Reading a designed minibinder against a pyridoxamine 5'-phosphate oxidase domain protein

The target is a putative pyridoxamine 5'-phosphate oxidase domain-containing protein from Betaproteobacteria.

Target sequence: MTPALLSDSTVAFIQREVAIDVASCSSDLRPSACRGFACRVSPDRQRLTIFVRRGEAGQLLQDVLGQDVIAVVFCLPATETAIQIKGRQVSLSAASTSDIACVEAYRNAFVDGIVRLGHRREFGLSSMAFEAGQLVALSFTPELVFEQTPGPMAGNRLGGNQP

Starting binder sequence: MLRRFFLFPIAIAILTFLLDEAKERGIDDLKLKIKIKTDDDGNDYVVVEFDDDDDFPIFFFDDDDDDDDDFFSFDF

Predicted starting complex, target first:
């Protein structure tokens, strides 16, 4: 029996209209980061896929390839709850046609979400703009989940560290 | 406004991420601070400050909304 790192609620949360940021680091622990665009979860929950825009992700892409470590933070604007998922075994590929459709749906859901919070739609659309040919798919194996919601529990592990 | 959903979560997450990664690599004395700064053009960015190094900017968020919000506010 394999312990479940990603609960049903976590899988649902990271596929919501969340703000997504992606991070990695160099061999001397200097971090890099860029925005993420959607999250796909494999049916067996063994792999997560995040999309980044190539133009802003140059250093991050070098760091994931060099160090094989990635962290993704998800923040739901409506509640400001946040978690980080850290993982390894990172692979890169170009976004497929179905990936582009996934990112389009994510963008629309995110913009709808912030409009319900009182933000302007055209501002949301501009901040979430992307070109299909610039999307890179980052797939990885999740290993740790951290609570990131501001408060006394921020940074606490929610799962991970199997013997 | 959008910055609280992107900048603040990534700043907190990088601290957690680097401290955990240092622990896995056997580095016991990693010390760092995470700060949010604003450049002359009004763009917010995340900076990592190591005790013995200069600031290292790592994440820029283009906030060109010039509504009545505080352009220089930090939300920690």
């Amino acid at each position: 029996m394999t312990p479940a790192l990603l609960s049903d609620s976590t899988v649902a949360f990271i596929q919501r209209e969340v703000a997504i940021d992606v991070a990695s680091c160099s061999s001397d622990l200097r971090p890099s980061a860029c925005r993420g665009f959607a999250c796909r979860v494999s049916p067996d929950r063994q792999r997560l896929t995040i999309f980044v825009r190539r133009g802003e992700a140059g250093q991050l892409l070098q760091d994931v390839l060099g160090q094989d470590v990635i962290a993704v933070v998800f923040c739901l604007p409506a509640t400001e709850t946040a978690i980080q998922i850290k993982g390894r075994q990172v692979s890169l590929s170009a976004a497929s046609t179905s990936d582009i459709a996934c990112v389009e749906a994510y963008r629309n859901a995110f913009v709808d979400g912030i409009v319900r919070l009182g933000h302007r739609r055209e501002f949301g659309l501009s901040s979430m703009a992307f070109e299909a040919g610039q999307l890179v798919a980052l797939s990885f194996t999740p290993e740790l989940v951290f609570e990131q919601t501001p408060g006394p529990m921020a940074g606490n592990r929610l799962g991970g560290n199997q013997p | 406004m959008l910055r609280r959903f992107f900048l603040f979560p990534i700043a907190i997450a990088i601290l957690t991420f680097l401290l955990d990664e240092a622990k896995e690599r056997g580095i016991d004395d990693l010390k760092l601070k995470i700060k949010i700064k604003t450049d002359d053009d009004g763009n917010d960015y995340v900076v990592v400050e190591f005790d013995d190094d200069d600031d290292f900017p790592i994440f820029f968020f283009d906030d060109d909304d010039d509504d009545d919000d505080d352009f220089f506010s930090f939300d920690f």

Every structure and every outcome below is a structure prediction model's opinion of the interface; nothing here has been measured in a laboratory.

1. The first candidate carries one substitution, Phe50Leu, in the binder's second strand. Computed against the parent sequence, here the starting binder, it is positive for binding, by a plain margin. Phe50 lies against the target's Arg30 and Pro31; Leu50 keeps Arg30 but gives up Pro31. The side chain stays greasy and becomes smaller, which this spot seems to accept. The contacts alone don't explain why the prediction improves. Phe50Leu is carried forward, so the parent sequence now has Leu50.

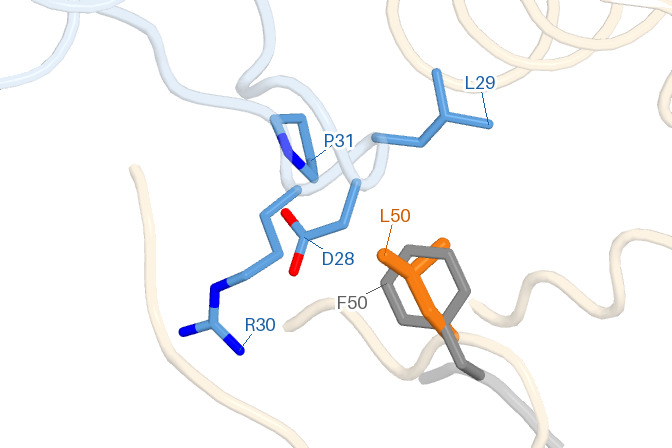
Close-up of Phe50Leu, with the old side chain in gray, the new one in orange and the target's Asp28, Leu29, Arg30 and Pro31 in blue. The close-ups each come from a single predicted structure, whose polar contacts are dashed; the text counts only contacts that most of the models share.

2. The next candidate makes Phe6Asn, in the binder's first helix. Its predicted affinity shows a large loss. In the parent sequence, Phe6 rests on the target's Ala19, Asp21, Arg35 and Phe110. Asn6 holds none of them, the whole binder moves, and binder Arg4 loses its salt bridge with target Glu80. A likely reason is that a small polar amide cannot replace the broad greasy face of a phenyl ring. The parent sequence is kept.

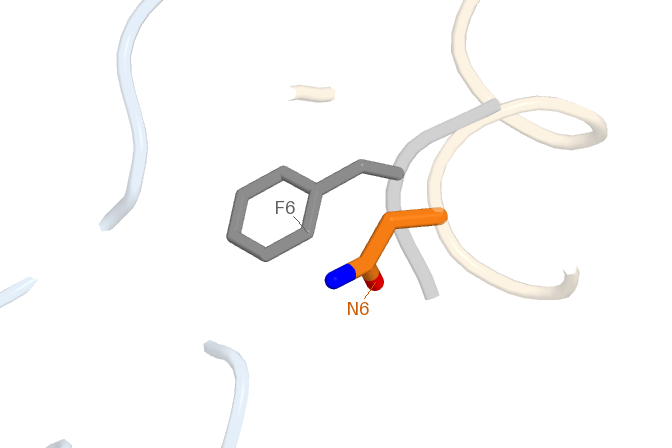
Close-up of Phe6Asn, with the old binder laid onto the new pose; no target residue is close enough to be drawn.

3. Here is what Phe5Gln, one position earlier in the same helix, does to this binder: it lowers the predicted affinity, and by a lot. Phe5 sits against the target's Pro77, Glu80 and His119, whereas Gln5 only grazes them. The binder shifts again, binder Phe6 lets go of target Asp21 and Arg35, and the Arg4–Glu80 salt bridge disappears. Swapping an aromatic side chain for a polar one probably weakens the greasy contact with Pro77. The parent sequence stands.

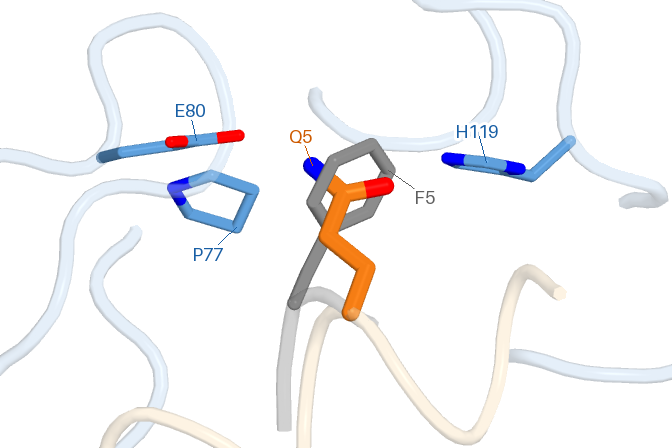
Close-up of Phe5Gln, with the old binder laid onto the new pose, showing the target's Pro77, Glu80 and His119.

4. This candidate combines Phe6His and Leu18Tyr in the first helix with Phe61Glu in a loop. Set against the parent sequence, it is predicted to be a much weaker binder of the target. Before the change, Phe6 covers target Ala19, Asp21, Arg35 and Phe110, Leu18 covers Cys25, Leu29 and Pro31, and Phe61 touches Arg35. Afterwards the model cannot place the binder reliably, so no new contacts can be read. All three substitutions alter size or polarity, and nothing here separates their effects. The parent sequence is unchanged.

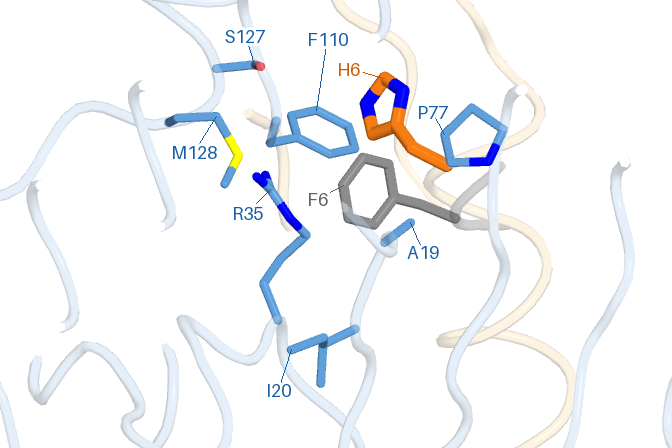
Close-up of Phe6His, with the variant laid onto the earlier design's pose, showing the target's Ala19, Ile20, Arg35, Pro77, Phe110, Ser127 and Met128.

5. If you make Phe5Val, Arg25Ala and Phe59Tyr together in this binder, predicted binding to the target goes down sharply. Phe5 normally meets target Pro77, Glu80 and His119. Arg25, further along the helix, hydrogen-bonds to target Gln67 and to the backbone of Ser27, and also lies on Leu29. Phe59, in a loop, covers Asp21, Ala33, Cys34 and Arg35. The new pose is too uncertain to interpret. Alanine certainly cannot make arginine's side-chain hydrogen bonds, but the loss belongs to the set. The parent sequence remains.

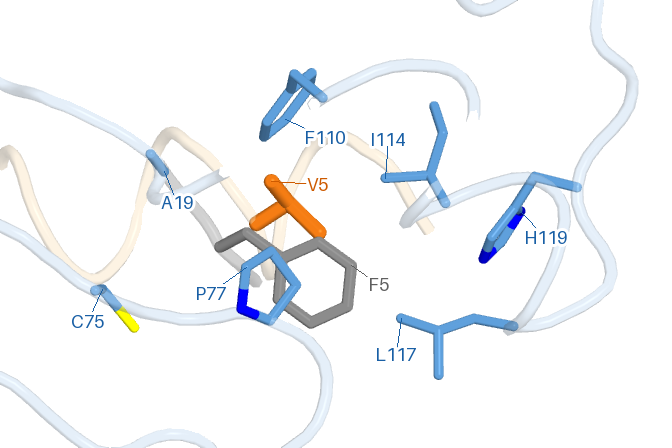
Close-up of Phe5Val, showing the target's Ala19, Cys75, Pro77, Phe110, Ile114, Leu117 and His119.

6. Three first-helix substitutions come next: Arg4Lys, Phe17Asn and Asp20Trp. Our model suggests that together they strongly hinder recognition of the target. In the parent sequence, Arg4 pairs with target Glu80, Phe17 nestles among Ser24, Cys25, Val69, Ala71 and Lys86, and Asp20 forms salt bridges with Lys86 and Arg157. The variant's placement is not dependable. Lys4 keeps its positive charge, while Trp20 removes the negative charge that faces two basic residues; that may contribute, though the set does not isolate it. The parent sequence is retained.

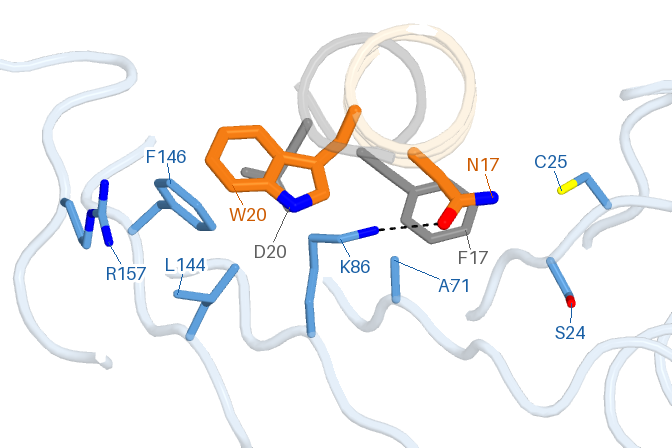
Close-up of Phe17Asn and Asp20Trp, showing the target's Ser24, Cys25, Ala71, Lys86, Leu144, Phe146 and Arg157.

7. Computed against the parent sequence, Phe6Leu, Phe8Arg and Leu18Ala, all in the first helix, are jointly negative for binding, by a wide margin. Phe6 and Leu18 both hold greasy contacts, the first including target Phe110 and the second target Leu29 and Pro31. Phe8 has no steady contact with the target. No trustworthy pose emerges for the variant. Leu6 and Ala18 are both smaller than what they replace, so lost packing is a reasonable guess, but Arg8 cannot be excluded as a cause. The parent sequence carries on.

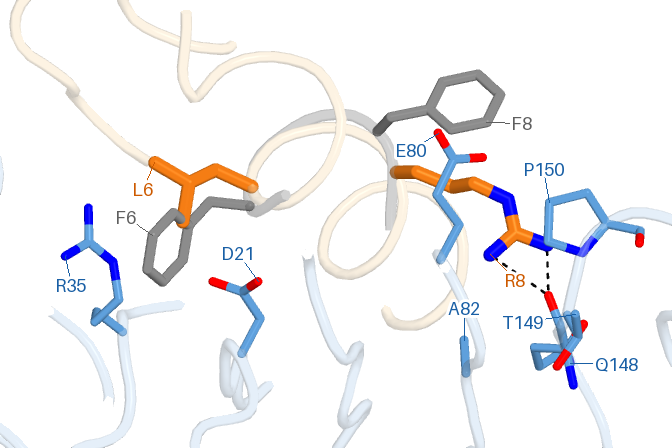
Close-up of Phe6Leu and Phe8Arg, showing the target's Asp21, Arg35, Glu80, Ala82, Gln148, Thr149 and Pro150.

8. Another single substitution at position 6, Phe6Tyr, comes out at parity in predicted affinity. Tyr6 still lies on target Ala19, Arg35 and Phe110, and it exchanges contact with Asp21 for contact with Ile20. Tyrosine keeps the aromatic ring and adds a hydroxyl. Compared with Asn6, this suggests that the ring matters here and that the extra polar group is tolerated. With no predicted gain, the parent sequence keeps Phe6.

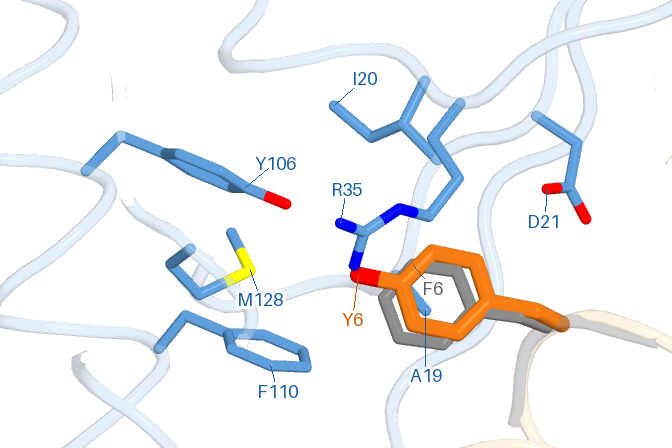
Close-up of Phe6Tyr, showing the target's Ala19, Ile20, Asp21, Arg35, Tyr106, Phe110 and Met128.

9. Here is what Phe6Leu, Pro9Leu and Leu18Ala do as a group: they lower the predicted affinity severely. Pro9, in the first helix, lies on target Val73 and Cys75; Phe6 and Leu18 have the roles already described. The model again fails to settle on a pose. Phe6Leu and Leu18Ala appeared together in an earlier losing candidate, so that pair is under suspicion, yet neither has been tested alone and Pro9Leu may add to the harm. The parent sequence stays.

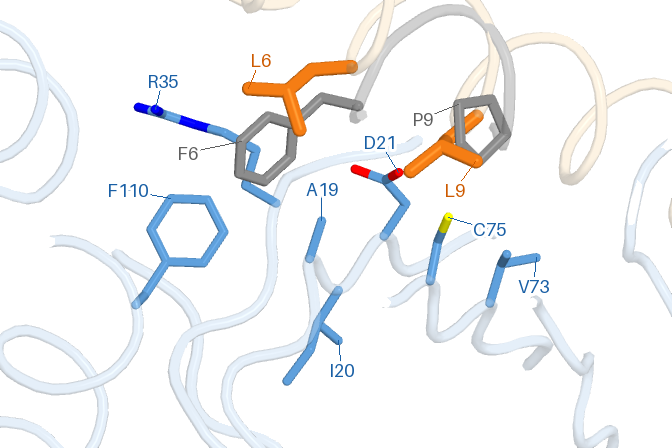
Close-up of Phe6Leu and Pro9Leu, showing the target's Ala19, Ile20, Asp21, Arg35, Val73, Cys75 and Phe110.

10. The Phe17Gln candidate, set against the parent sequence, is predicted to be a far weaker binder of the target. Phe17 sits mid-helix, against target Ser24, Cys25, Val69, Ala71 and Lys86. With Gln17 the model no longer offers a pose worth reading. Because this is the only substitution, the loss can be assigned to it. The probable reason is that glutamine is polar and lacks the ring that covers Val69 and Ala71. The parent sequence keeps Phe17.

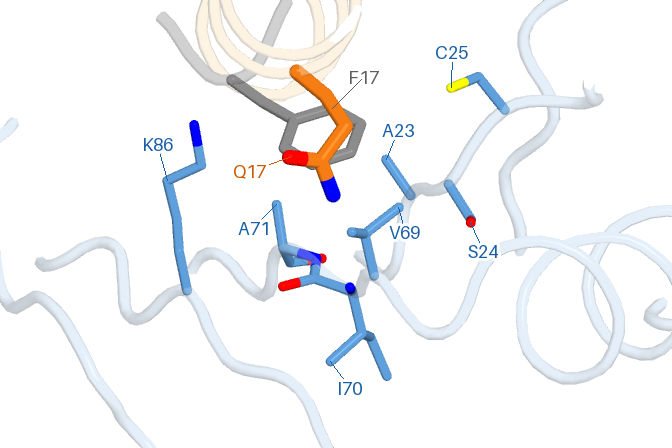
Close-up of Phe17Gln, showing the target's Ala23, Ser24, Cys25, Val69, Ile70, Ala71 and Lys86.

11. If you make Leu18Met, Phe56Tyr and Phe59Tyr in this binder, predicted binding to the target stays put. Met18 keeps Leu18's contacts with target Cys25, Leu29 and Pro31. Tyr56, in the third strand, still touches Arg30, and hydrogen-bonds to the backbone of Pro31 instead of resting on it. Tyr59 keeps all of Phe59's contacts and adds a hydrogen bond to Asp21. The replacements resemble the originals in size and greasiness, which probably explains the tolerance. The parent sequence is not replaced.

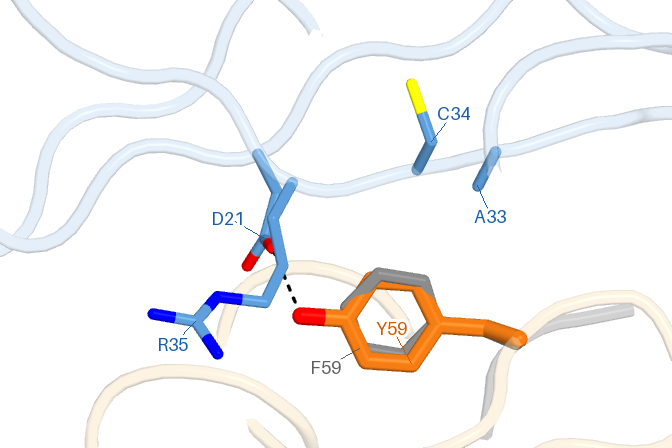
Close-up of Phe59Tyr, showing the target's Asp21, Ala33, Cys34 and Arg35.

12. Our model suggests that Glu21Ile, late in the first helix, badly hinders recognition of the target. Glu21 forms salt bridges with target Lys86 and Arg88 and lies on Leu29. Ile21 keeps Leu29 and gains Val69, but it has no charge to offer the two basic residues, which is the likeliest reason for the loss. Elsewhere, binder Ala13 loses its backbone hydrogen bonds to target Gln84 and Gln148. The parent sequence retains Glu21.

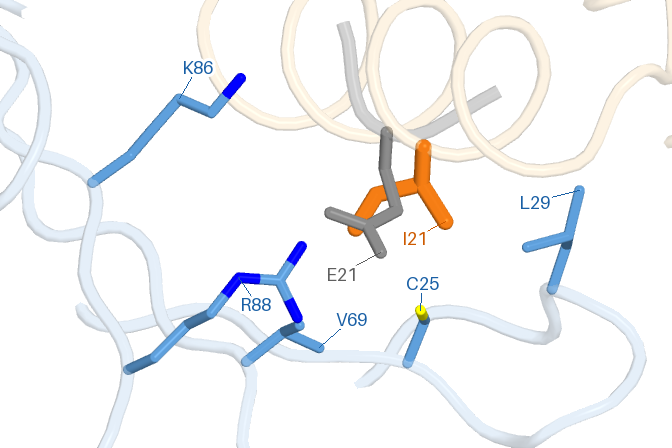
Close-up of Glu21Ile, showing the target's Cys25, Leu29, Val69, Lys86 and Arg88.

13. Pro9Met and Ile10Leu in the first helix are now joined by Leu50Val in the second strand. Computed against the parent sequence, the trio is strongly negative for binding. Met9 leaves target Val73 and Cys75 for Gln148 and Pro150, Leu10 keeps Asp21 but loses Ala33, and Val50 has only faint contact where Leu50 met Arg30. The binder shifts, and the Arg4–Glu80 salt bridge breaks. All three new side chains are still greasy, so greasiness alone is not enough; which one does the damage is unresolved. The parent sequence holds.

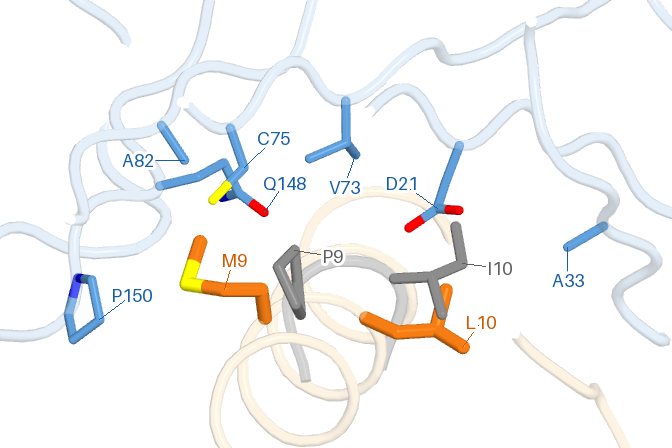
Close-up of Pro9Met and Ile10Leu, showing the target's Asp21, Ala33, Val73, Cys75, Ala82, Gln148 and Pro150.

14. For the Thr16Tyr candidate, the predicted affinity falls a long way. Thr16, in the middle of the first helix, rests on target Phe146 and hydrogen-bonds to Gln148. Tyr16 lies on Gln148, Ala154 and Gly155 instead, without that hydrogen bond. The pose moves, costing binder Phe6 its hold on Asp21 and Arg35 and Arg4 its salt bridge with Glu80. Tyrosine is much bulkier than threonine, and probably too large to fit without displacing the helix. The parent sequence keeps Thr16.

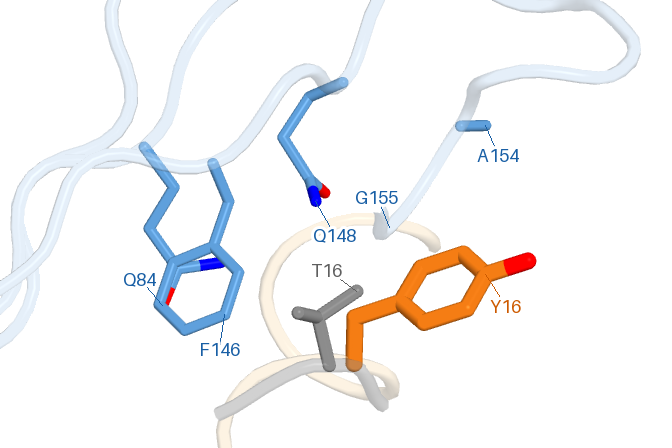
Close-up of Thr16Tyr, showing the target's Gln84, Phe146, Gln148, Ala154 and Gly155.

15. Here is what Phe5Leu, Phe17Trp and the loop substitution Asp65Ser do together: they lower the predicted affinity heavily. Phe5 and Phe17 both hold greasy contacts, with target Pro77 and with Val69 and Ala71 respectively, while Asp65 has no steady contact in the parent sequence. The variant's pose is too doubtful to read. Trp17 remains aromatic but is larger than phenylalanine, so size may matter there; Leu5 is an equally open suspect. The parent sequence is still unchanged.

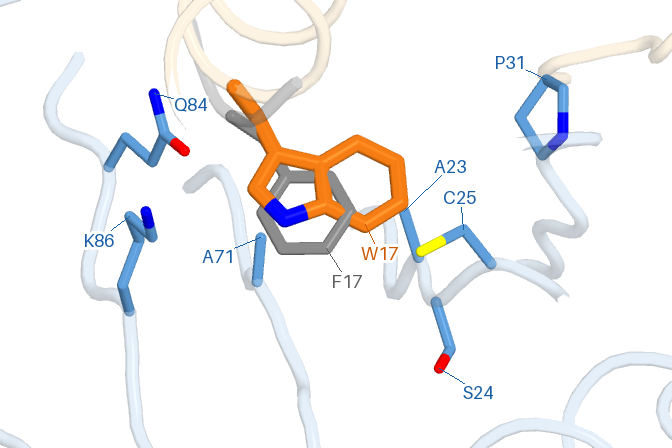
Close-up of Phe17Trp, showing the target's Ala23, Ser24, Cys25, Pro31, Ala71, Gln84 and Lys86.

16. This candidate joins Ile12Arg in the first helix, Val46Leu in the second strand and Asp62Glu in a loop. Set against the parent sequence, it is predicted to be a stronger binder of the target, by a plain margin. Ile12 merely brushes target Gln148, whereas Arg12 lies on Pro150. Positions 46 and 62 have no steady target contact before or after. Arginine's longer side chain may simply reach further, but the gain belongs to the set. All three substitutions are carried forward into the parent sequence.

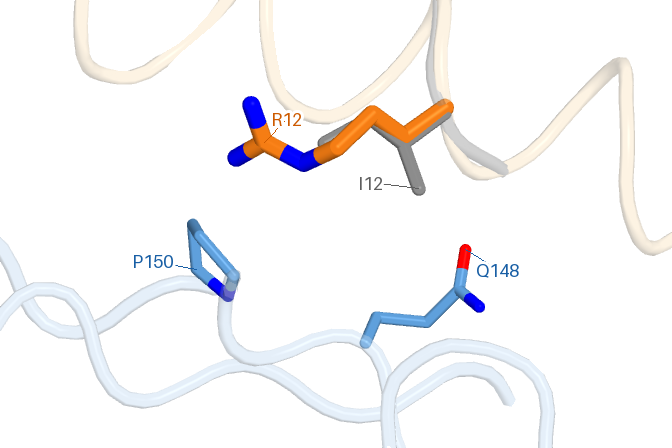
Close-up of Ile12Arg, showing the target's Gln148 and Pro150.

17. If you make Leu18Ile in this updated binder, predicted binding to the target stays level. Ile18 keeps the contacts with target Cys25, Leu29 and Pro31, and neighboring binder Phe17 also reaches Ala23. Isoleucine and leucine are equally greasy and nearly the same size, which fits the unchanged prediction. The parent sequence keeps Leu18.

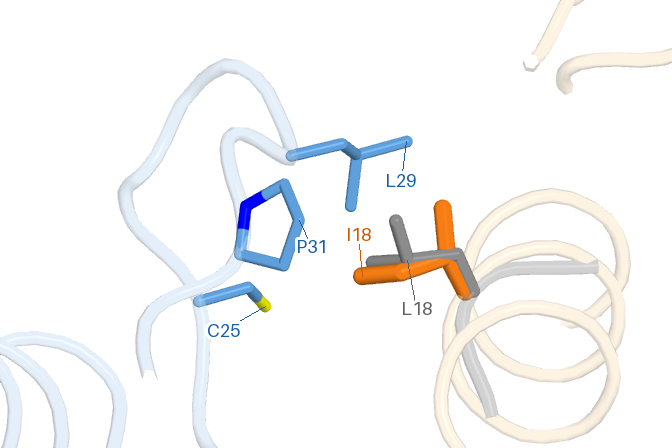
Close-up of Leu18Ile, showing the target's Cys25, Leu29 and Pro31.

The best design overall is therefore the parent sequence from candidate 16, which combines Phe50Leu, Ile12Arg, Val46Leu and Asp62Glu. It is predicted to bind better than the starting binder.

Best binder sequence: MLRRFFLFPIARAILTFLLDEAKERGIDDLKLKIKIKTDDDGNDYLVVELDDDDDFPIFFFEDDDDDDDDFFSFDF

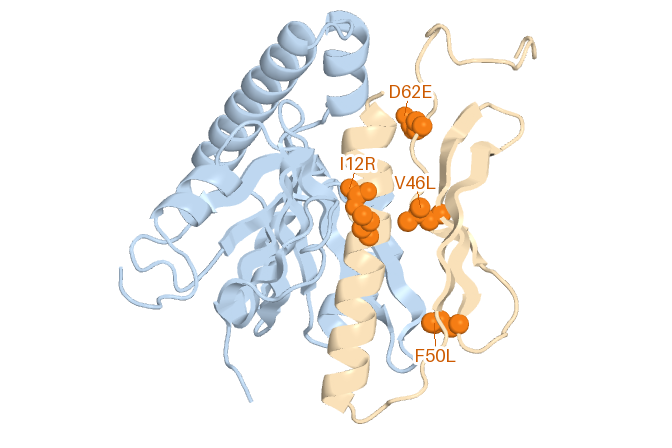
The whole complex, with the target in pale blue, the binder in pale orange and the side chains that differ from the start as orange spheres.

What this target wants from a binder, as far as the predictions go, is a first helix that is greasy on one stretch and charged on another. Position 6 favors an aromatic ring: Phe and Tyr are level, and Asn alone fails. Positions 5 and 17 favor Phe, and Gln alone fails at each; other replacements there were tried only in losing groups. Position 18 favors a medium-sized greasy side chain, with Leu and Ile level and Met tolerated within a group.

Position 21 favors Glu, facing target Lys86 and Arg88. Asp20, facing Lys86 and Arg157, and Arg4, facing Glu80, look worth keeping for the same reason of charge, though neither was tested alone. Position 16 favors the small Thr over Tyr. At the edges there is more freedom: Leu is preferred to Phe at position 50, Tyr is tolerated at 56 and 59 when introduced together, and Arg at 12 belongs to a favorable group.

The predictions advise against placing polar amides where the helix buries its rings, removing the negative charge at position 21, or forcing bulk into position 16. They also counsel caution about changing several helix contacts at once, since most such groups lose and leave the cause unclear.